# Fitting a minibinder to ribosomal protein L22

A tryptophan sits in a lysine-rich loop of our target, the 50S ribosomal protein L22 from Bacillota. Its broad ring offers a surface to lean on, and its ring nitrogen can donate a hydrogen bond. Here we follow a 77-residue minibinder as it is mutated against this site. Every structure and outcome below is a computed prediction, with no experiment behind it.

Target sequence: MSKKKIEQSVRHRATELIKEKGYISPVDLLVKMERLTSKQVEDWRFKRIPYLERVTVGNLAKLNHTMKALKKFANEQNLKPSITTYKSWGKGPKKLLRFSKTGNPYMEELYSTHYVRVKSKRKSEAEKKDE

Starting binder: SIIIIKLILKLIYLKIMMKQNRKDYKKYVKLDEEGKLNSPLPQIEEQKLDMRGDYRGMKADYEETQKELKIEIKLNQ

The predicted pose of the binder on its target:
């Protein structure tokens, strides 16, 4: 799959997520793009899979390009970034879920950054008052 | 037997924890509906998923423990 086709798929599926949820998570995007299944995400949340990239379809270069395309799309759409903590489900103490093989902080931040649609109208009273 | 007693106590514990989880979830959803949560939308939704996932995990553990209890009772007959 070419970089251009990845970008087109990202734009399409991210638009669907904004419409459906009001925000885009990288995990949901990868499920929408059929690079993960809902079952694989569940197994990861229960810590049956040690890191998400292990079961995600695509090599590291394609996944990096997907995340960069998402960030580019989010900027173009004026979405607000929001880092969200993913904690394990199931038995035992809750632990942070890991996305990448190495736990590289840059990659972990990319995967955990959600892009949130801001309200279409601004606080017009505060912005439009006679001041 | 000690094993049977431990399994029964675990079932009681899981039932209590599952009940508490439902109470906490309902309270959290009510706070969200009232606009009293200050967290960004994705964090609120992830917390809801986390509570539901924990419930599913406890329920599965409960059902597995019930099966184990049935086996242990038969072994002591």
């Amino acid at each position: 799959m070419s970089k251009k086709k990845i970008e087109q798929s990202v734009r399409h599926r991210a638009t669907e997520l904004i419409k459906e949820k009001g925000y885009i998570s990288p995990v949901d995007l990868l499920v929408k793009m059929e690079r993960l299944t809902s079952k694989q995400v569940e197994d990861w949340r229960f810590k049956r899979i040690p890191y998400l990239e292990r079961v995600t379809v695509g090599n590291l270069a394609k996944l990096n390009h997907t995340m960069k395309a998402l960030k580019k799309f989010a900027n173009e759409q004026n979405l607000k970034p929001s880092i969200t903590t993913y904690k394990s489900w199931g038995k035992g103490p809750k632990k942070l879920l890991r996305f990448s093989k190495t736990g590289n902080p840059y990659m972990e931040e990319l995967y955990s950054t959600h892009y949130v649609r801001v309200k279409s109208k601004r606080k017009s009273e505060a912005e439009k008052k006679d001041e | 037997s000690i094993i049977i007693i431990k399994l029964i106590l675990k079932l009681i514990y899981l039932k209590i924890m599952m009940k508490q989880n439902r109470k906490d979830y309902k309270k959290y959803v009510k706070l969200d509906e009232e606009g009293k949560l200050n967290s960004p939308l994705p964090q609120i939704e992830e917390q809801k998923l986390d509570m539901r996932g924990d419930y599913r995990g406890m329920k599965a553990d409960y059902e597995e423990t019930q099966k184990e209890l049935k086996i242990e009772i038969k072994l002591n007959q």

The binder docks through its second helix. Its L41, P42 and E45 gather around target Y23, with P42 also reaching H114 and V116. Binder Q43 and E46 lie against target T84. Salt bridges link binder E46 to target R45, R56 to target E42, D50 and D54 to target K94, and D61 to target K91.

Mutations always refer to the binder. Each round is compared with the reference, the best design so far, beginning with the starting sequence.

## Round 1: L41N and D54F

Do L41N and D54F weaken or strengthen the binder's grip? They weaken it sharply in the prediction, leaving no reliable docking position. In the reference, L41 rests on target Y23 and D54 pairs with target K94. Asparagine offers less greasy surface and phenylalanine has no charge, so either could be responsible. Neither is kept.

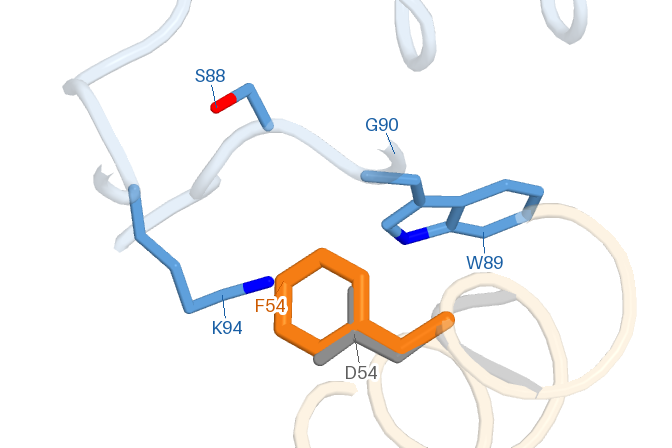
D54F overlaid on the reference pose near target W89 and K94, with the old side chain gray, the new one orange and target residues blue. These views use one predicted model apiece and draw its polar contacts as dashes; the text goes by what most predictions agree on, which may be fewer bonds.

## Round 2: D50E, D54E and Q66K

Should D50E, D54E and Q66K go forward? No; they are predicted to undermine binding badly, and the binder's placement becomes uncertain. Glutamate preserves the negative charges facing target K94 but extends each side chain by a carbon, so reach may matter as well as charge. Q66 has no steady target contact, though its mutation could also contribute.

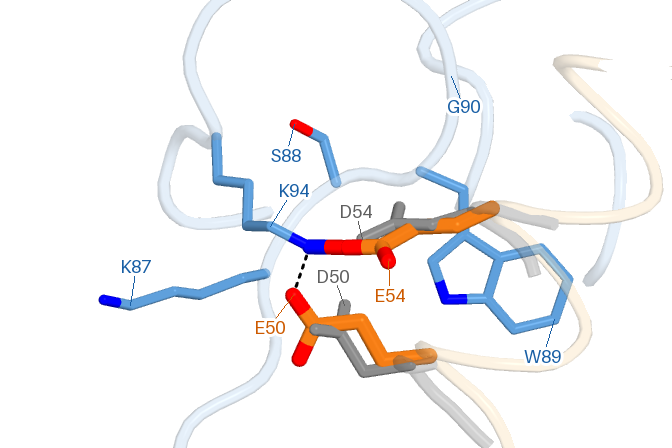
D50E and D54E beside the target loop from K87 to G90, and K94.

## Round 3: Q43S and D50W

Do Q43S and D50W hurt binding? Yes, severely in the model, which finds no convincing complex. Q43 hydrogen-bonds to the backbone of target I83, a distance serine may not span. Tryptophan replaces a small partner of target K94 with a bulky ring that could crowd the loop. The reference stands.

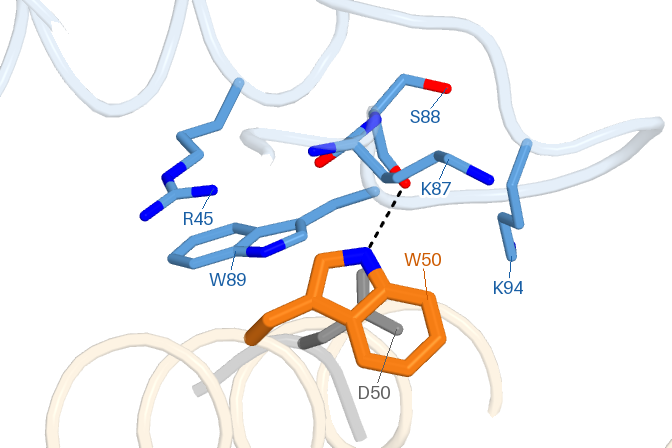
D50W near target R45, W89 and K94.

## Round 4: K10E, Q43F and D61W

Is the grip weaker or stronger with K10E, Q43F and D61W? It is predicted to be far weaker, with no settled pose. K10, on the first helix, lies near target K91, so reversing its charge could ease repulsion. However, tryptophan cannot preserve D61's salt bridge to that lysine, nor phenylalanine Q43's hydrogen bond. The whole set is dropped.

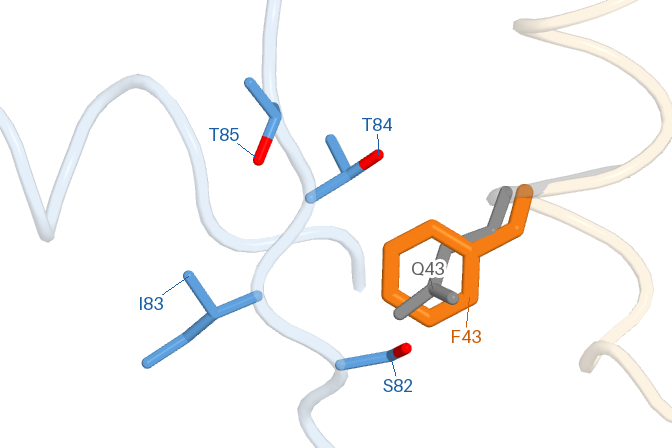
Q43F alongside target S82, I83, T84 and T85.

## Round 5: L41I and L49F

Are L41I and L49F worth keeping? No; modelled binding falls steeply and the docking is unreliable. L41 leans on target Y23, while L49 only grazes target R45 and W89. Both positions stay hydrophobic, so shape is a plausible cause: isoleucine branches nearer the backbone, and phenylalanine needs more room.

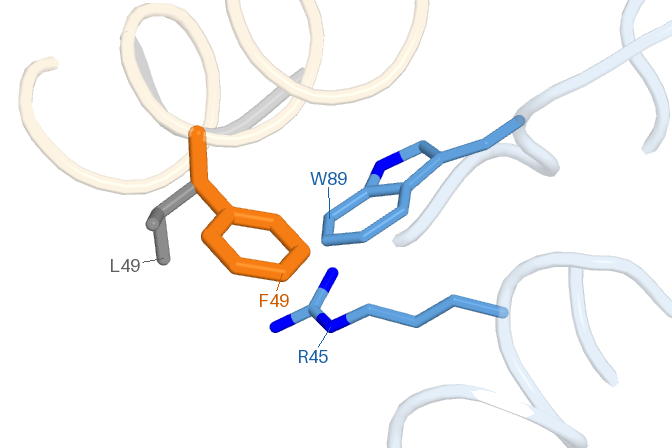
L49F overlaid on the reference pose beside target R45 and W89.

## Round 6: Q43T, E46Y and D50V

Does binding suffer with Q43T, E46Y and D50V? Yes, greatly, in a prediction that cannot place the binder with confidence. The acids that pair with target R45 and K94 are replaced, and the side chain reaching target I83 is shortened. Threonine and valine also tend to suit helices poorly. None is retained.

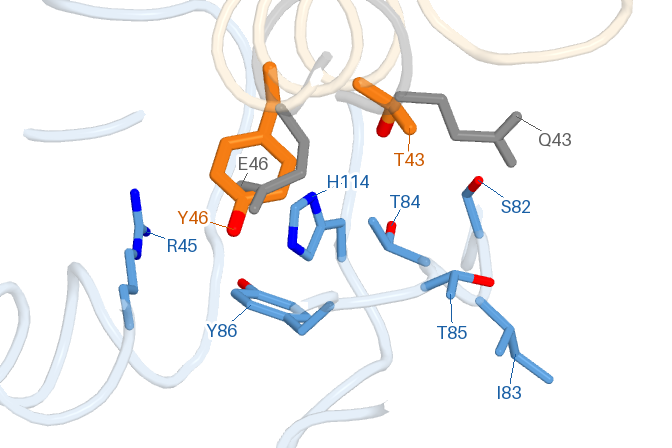
E46Y and Q43T near target R45, I83, T84 and Y86.

## Round 7: Q43M and D61I

Do Q43M and D61I loosen or tighten the hold? They are predicted to loosen it greatly, leaving the pose unresolved. Methionine is about glutamine's size but cannot donate a hydrogen bond to target I83, and isoleucine offers target K91 no charge. Losing these polar partners may explain the result, and the pair is discarded.

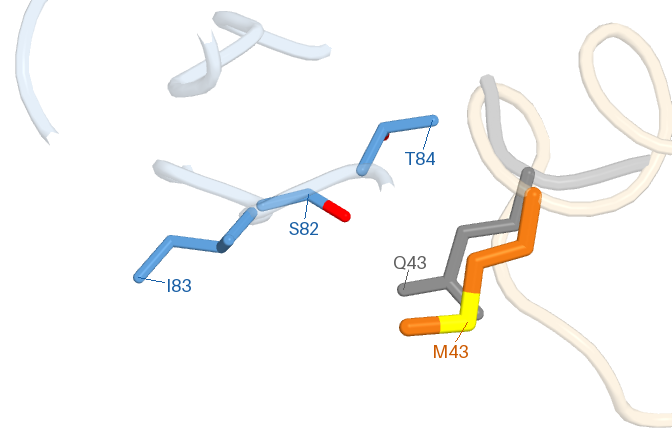
Q43M overlaid on the reference pose by target S82, I83 and T84.

## Round 8: L41E, E45V and D61E

Should L41E, E45V and D61E be carried on? No; they are expected to erode binding severely, and no dependable complex emerges. L41 and E45 both touch target Y23, so that ring would face an acid in place of leucine and a short valine in place of glutamate. D61E keeps its charge near target K91, and its own effect cannot be separated.

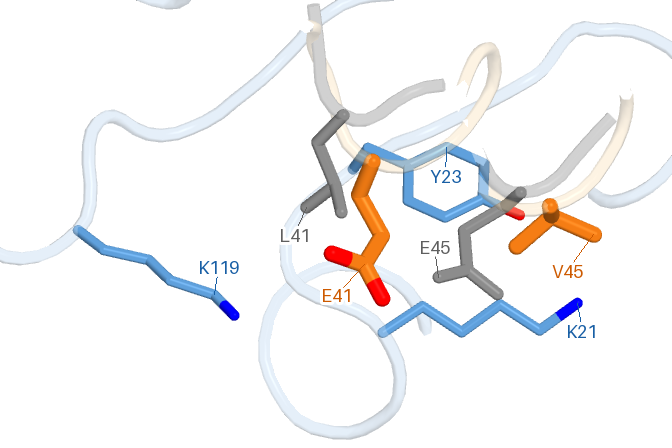
L41E and E45V near target K21, Y23 and K119.

## Round 9: Q43I, E46D, G53V and D61P

Do Q43I, E46D, G53V and D61P harm binding? Yes, the computed loss is large and the docking uncertain. Isoleucine gives up the hydrogen bond to target I83, aspartate has less reach toward target R45, and valine adds bulk where G53 skims target F46 and W89. Proline may also kink the helix. The reference is unchanged.

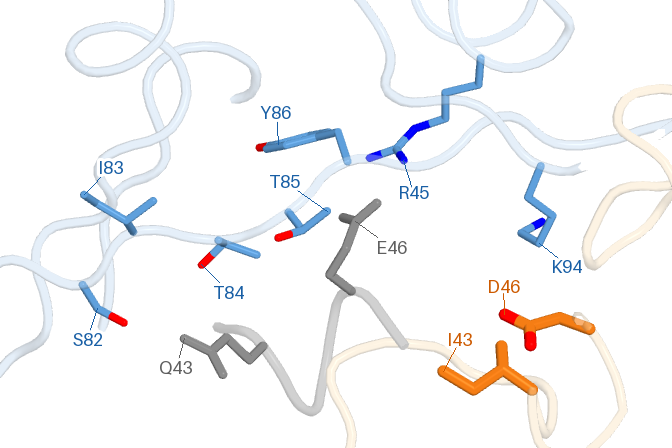
E46D and Q43I overlaid on the reference pose near target R45, I83, T84 and Y86.

## Round 10: E46Q, L49A, D50N and D61L

Do E46Q, L49A, D50N and D61L weaken or strengthen the grip? They weaken it drastically in the model, with no trustworthy pose. Together they neutralize acids paired with target R45, K94 and K91, while alanine trims a marginal contact. That may be too much lost attraction at once, and the set is rejected.

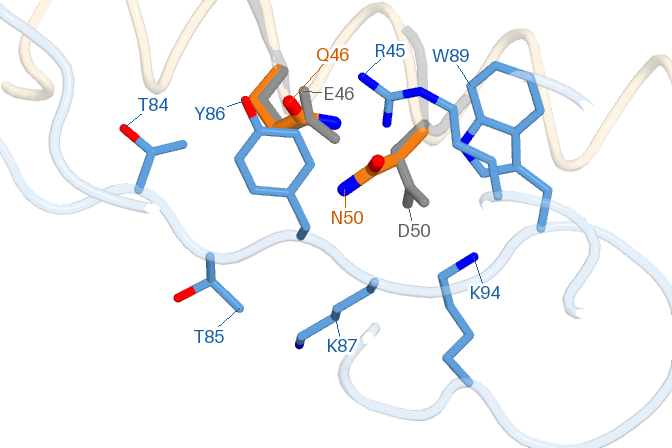
E46Q and D50N overlaid on the reference pose near target R45, Y86, W89 and K94.

## Round 11: S1N, E33K and D50N

Should S1N, E33K and D50N go forward? Yes; they are predicted to boost binding, and this becomes the reference. Position 50 trades its salt bridge with target K94 for a hydrogen bond to target W89. Asparagine matches aspartate's size but can donate as well as accept hydrogen bonds, which may suit this loop.

Positions 1, at the chain's start, and 33, on the first helix, have no steady target contact before or after, but may share the credit. D50N also appears in round 10, a reminder that a losing combination does not condemn each member.

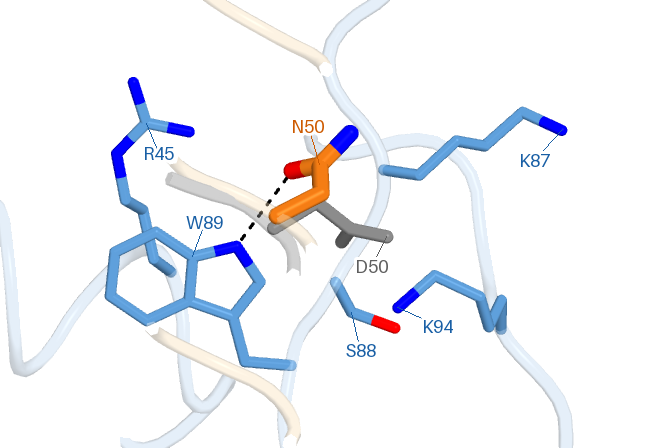
D50N among target R45, K87, S88, W89 and K94.

## Round 12: L49Q and D61E

Do L49Q and D61E hurt binding? Yes, predicted binding is much worse, so neither stays. Yet Q49 gains a hydrogen bond to target R45, and binder D54 gains one to the backbone of target G90. E61 adds a salt bridge to target K91, which D61 now only rests against, while binder E64 loses its own bridge to that lysine. These contacts do not explain so large a drop.

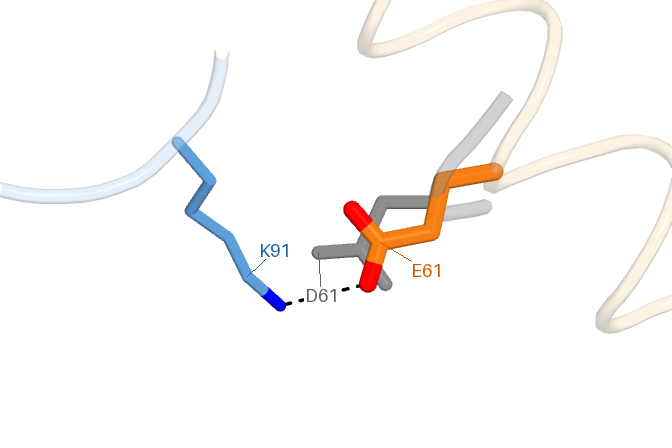
D61E beside target K91.

## Round 13: N38L, E45D and E64L

Is the hold looser or tighter with N38L, E45D and E64L? Far looser in the prediction, with no clear docking. Aspartate offers target Y23 less surface than E45 does, and leucine cannot maintain E64's bridge to target K91. N38 lies in a loop without a steady target partner. The cause could be shared, and all are dropped.

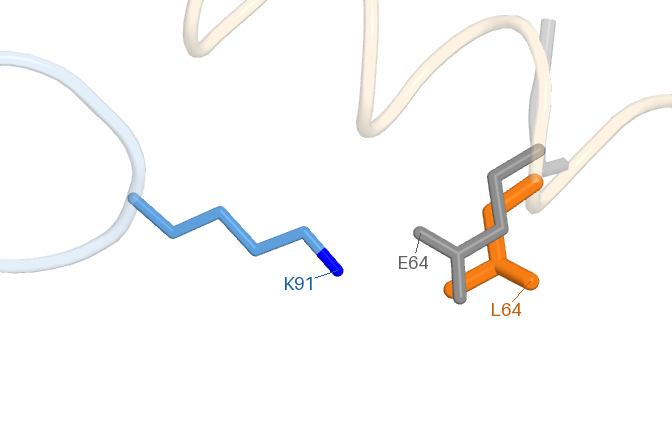
E64L overlaid on the reference pose near target K91.

## Round 14: K15N, L49Q, G53M and D61E

Do K15N, L49Q, G53M and D61E belong in the design? No; computed binding drops heavily and the pose is in doubt. The set repeats round 12's unfavorable pair and adds a long side chain where glycine brushes target F46 and W89, possibly crowding them. K15, on the first helix, has no lasting target contact.

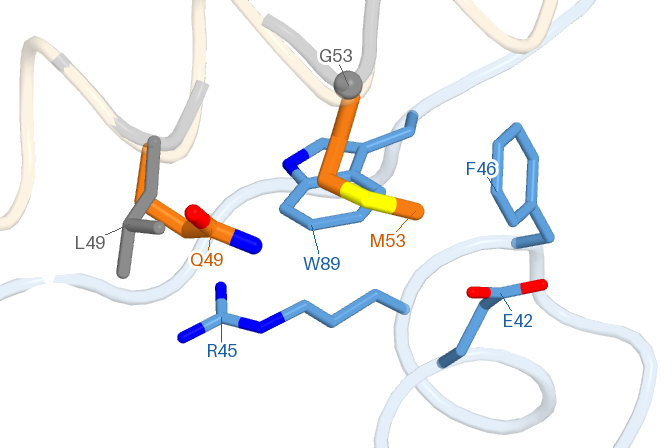
G53M and L49Q overlaid on the reference pose near target E42, R45, F46 and W89.

## Round 15: L49Q, N50E and G53M

Does binding suffer with L49Q, N50E and G53M? Yes, badly, and the model cannot settle the binder in place. All three positions border target W89. Glutamate replaces the asparagine bonded to it with a longer, charged group, and methionine adds bulk nearby, so crowding is again plausible. The reference holds.

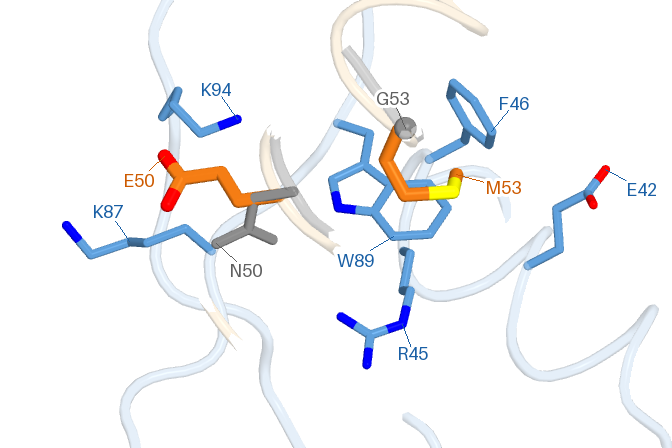
N50E and G53M overlaid on the reference pose near target F46, W89 and K94.

## Round 16: L41F, E45D, G57E and D61K

Do L41F, E45D, G57E and D61K weaken or strengthen the grip? They are predicted to weaken it greatly, with no credible pose. The first two reshape the surface against target Y23, G57E adds bulk near target F46 and G90, and D61K sets a positive charge beside target K91. Any could contribute, and none is kept.

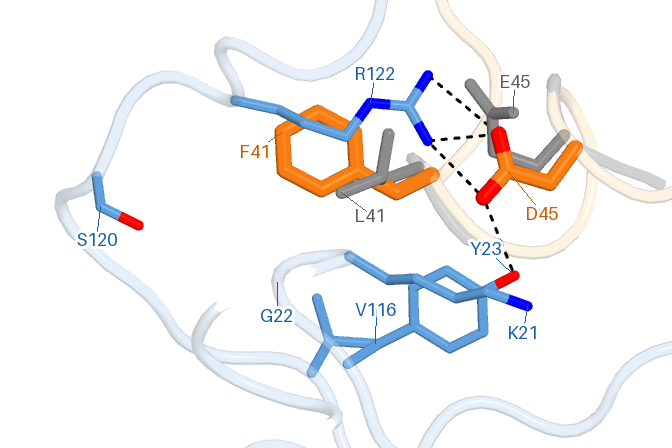
L41F and E45D near target K21, G22, Y23 and V116.

## Round 17: P40H and E46Y

Should P40H and E46Y be adopted? No; expected binding is far poorer and the placement uncertain. E46 pairs with target R45 while nestling against T84 and Y86, and tyrosine loses that charge and may not fit. P40 only brushes target S82, but its rigidity may help shape the loop entering the helix.

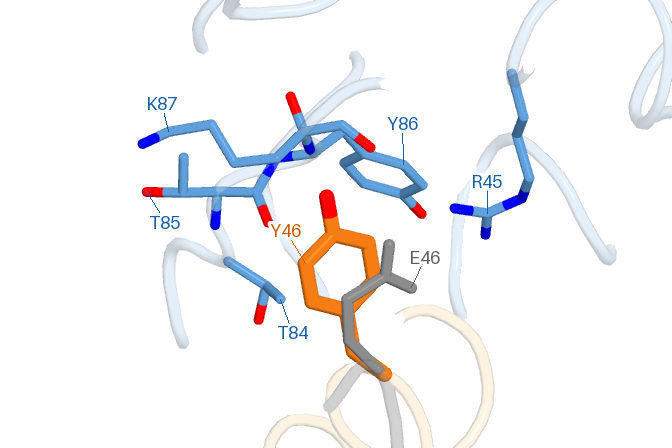
E46Y overlaid on the reference pose beside target R45, T84 and Y86.

## Round 18: Q47K and A60H

Do Q47K and A60H hurt binding? No, they are predicted to help, and both join the reference. These second-helix positions have no steady target contact before or after, and binder E64 loses its salt bridge to target K91. The contacts leave this gain unexplained.

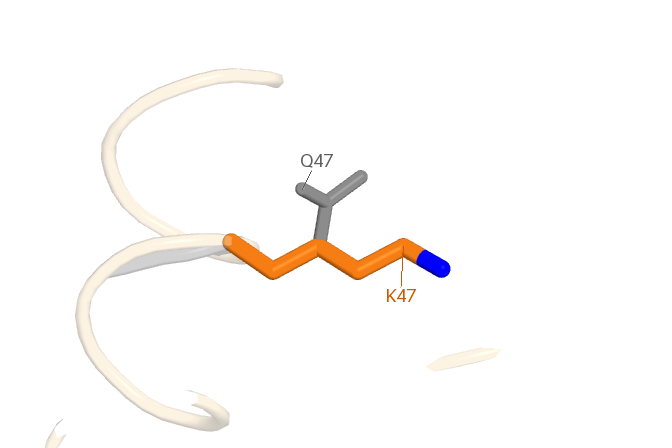
Q47K, with no target residue close enough to draw.

## Round 19: K27E, S39L, E45H and L49E

Is the grip weaker or stronger with K27E, S39L, E45H and L49E? Stronger in the prediction, making this the new reference. H45 still lies against target Y23 and now hydrogen-bonds to it, a pairing that a polar ring can supply. E49 only skims target W89, while positions 27, on the first helix, and 39, in a loop, remain without steady target contacts.

Elsewhere, binder N50 exchanges its hydrogen bond to W89 for packing against it, and bonds to the backbone of target K87 and S88. Binder L41 loses touch with target G22. No single mutation can claim the gain.

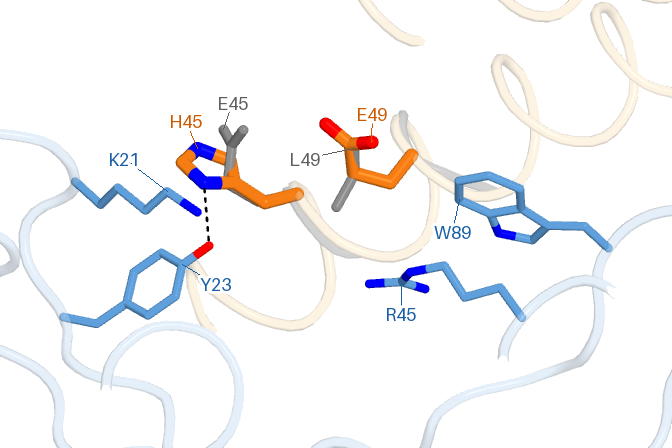
E45H and L49E near target K21, Y23, R45 and W89.

## What this target wants from a binder

The best design comes from round 19 and is predicted to bind far better than the start. It carries S1N, K27E, E33K, S39L, E45H, Q47K, L49E, D50N and A60H, and its interface is modelled with confidence.

Final binder: NIIIIKLILKLIYLKIMMKQNRKDYKEYVKLDKEGKLNLPLPQIHEKKENMRGDYRGMKHDYEETQKELKIEIKLNQ

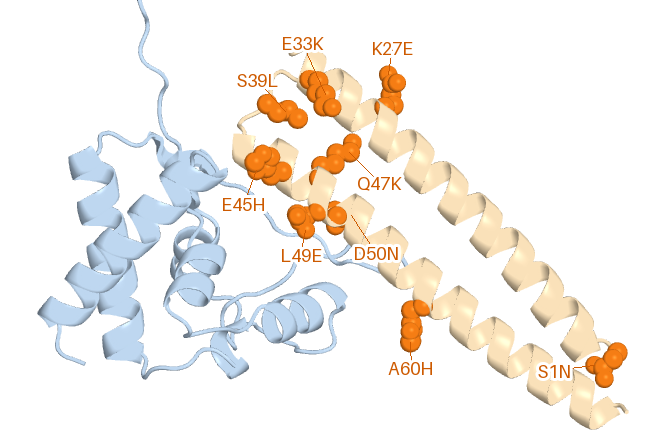
The final complex, with the target pale blue, the binder pale orange and side chains that differ from the start as orange spheres.

The predictions favor a helix that meets target Y23 with hydrophobic L41 and P42 and a hydrogen-bonding ring, H45. Binder P42 also covers target T84, H114 and V116. Glutamine remains at 43, resting on T84, although its initial bond to I83 is absent from the final model.

At the target's tryptophan loop, they favor short polar side chains. Binder N50 leans on W89 and hydrogen-bonds to K94 and the backbone of K87 and S88, while binder D54 bonds to the G90 backbone and pairs with K94. Opposite charges complete the fit: binder E46 meets target R45 while lying against T84 and Y86, and binder R56 meets target E42. A salt bridge to target K91 appears dispensable.

The predictions argue against replacing L41, Q43, E46 or D54, shortening residue 45, putting long or hydrophobic side chains at 50, or enlarging G53 and G57. Because every round combines mutations, these cautions are inferences from sets of changes, and any one substitution might fare differently alone.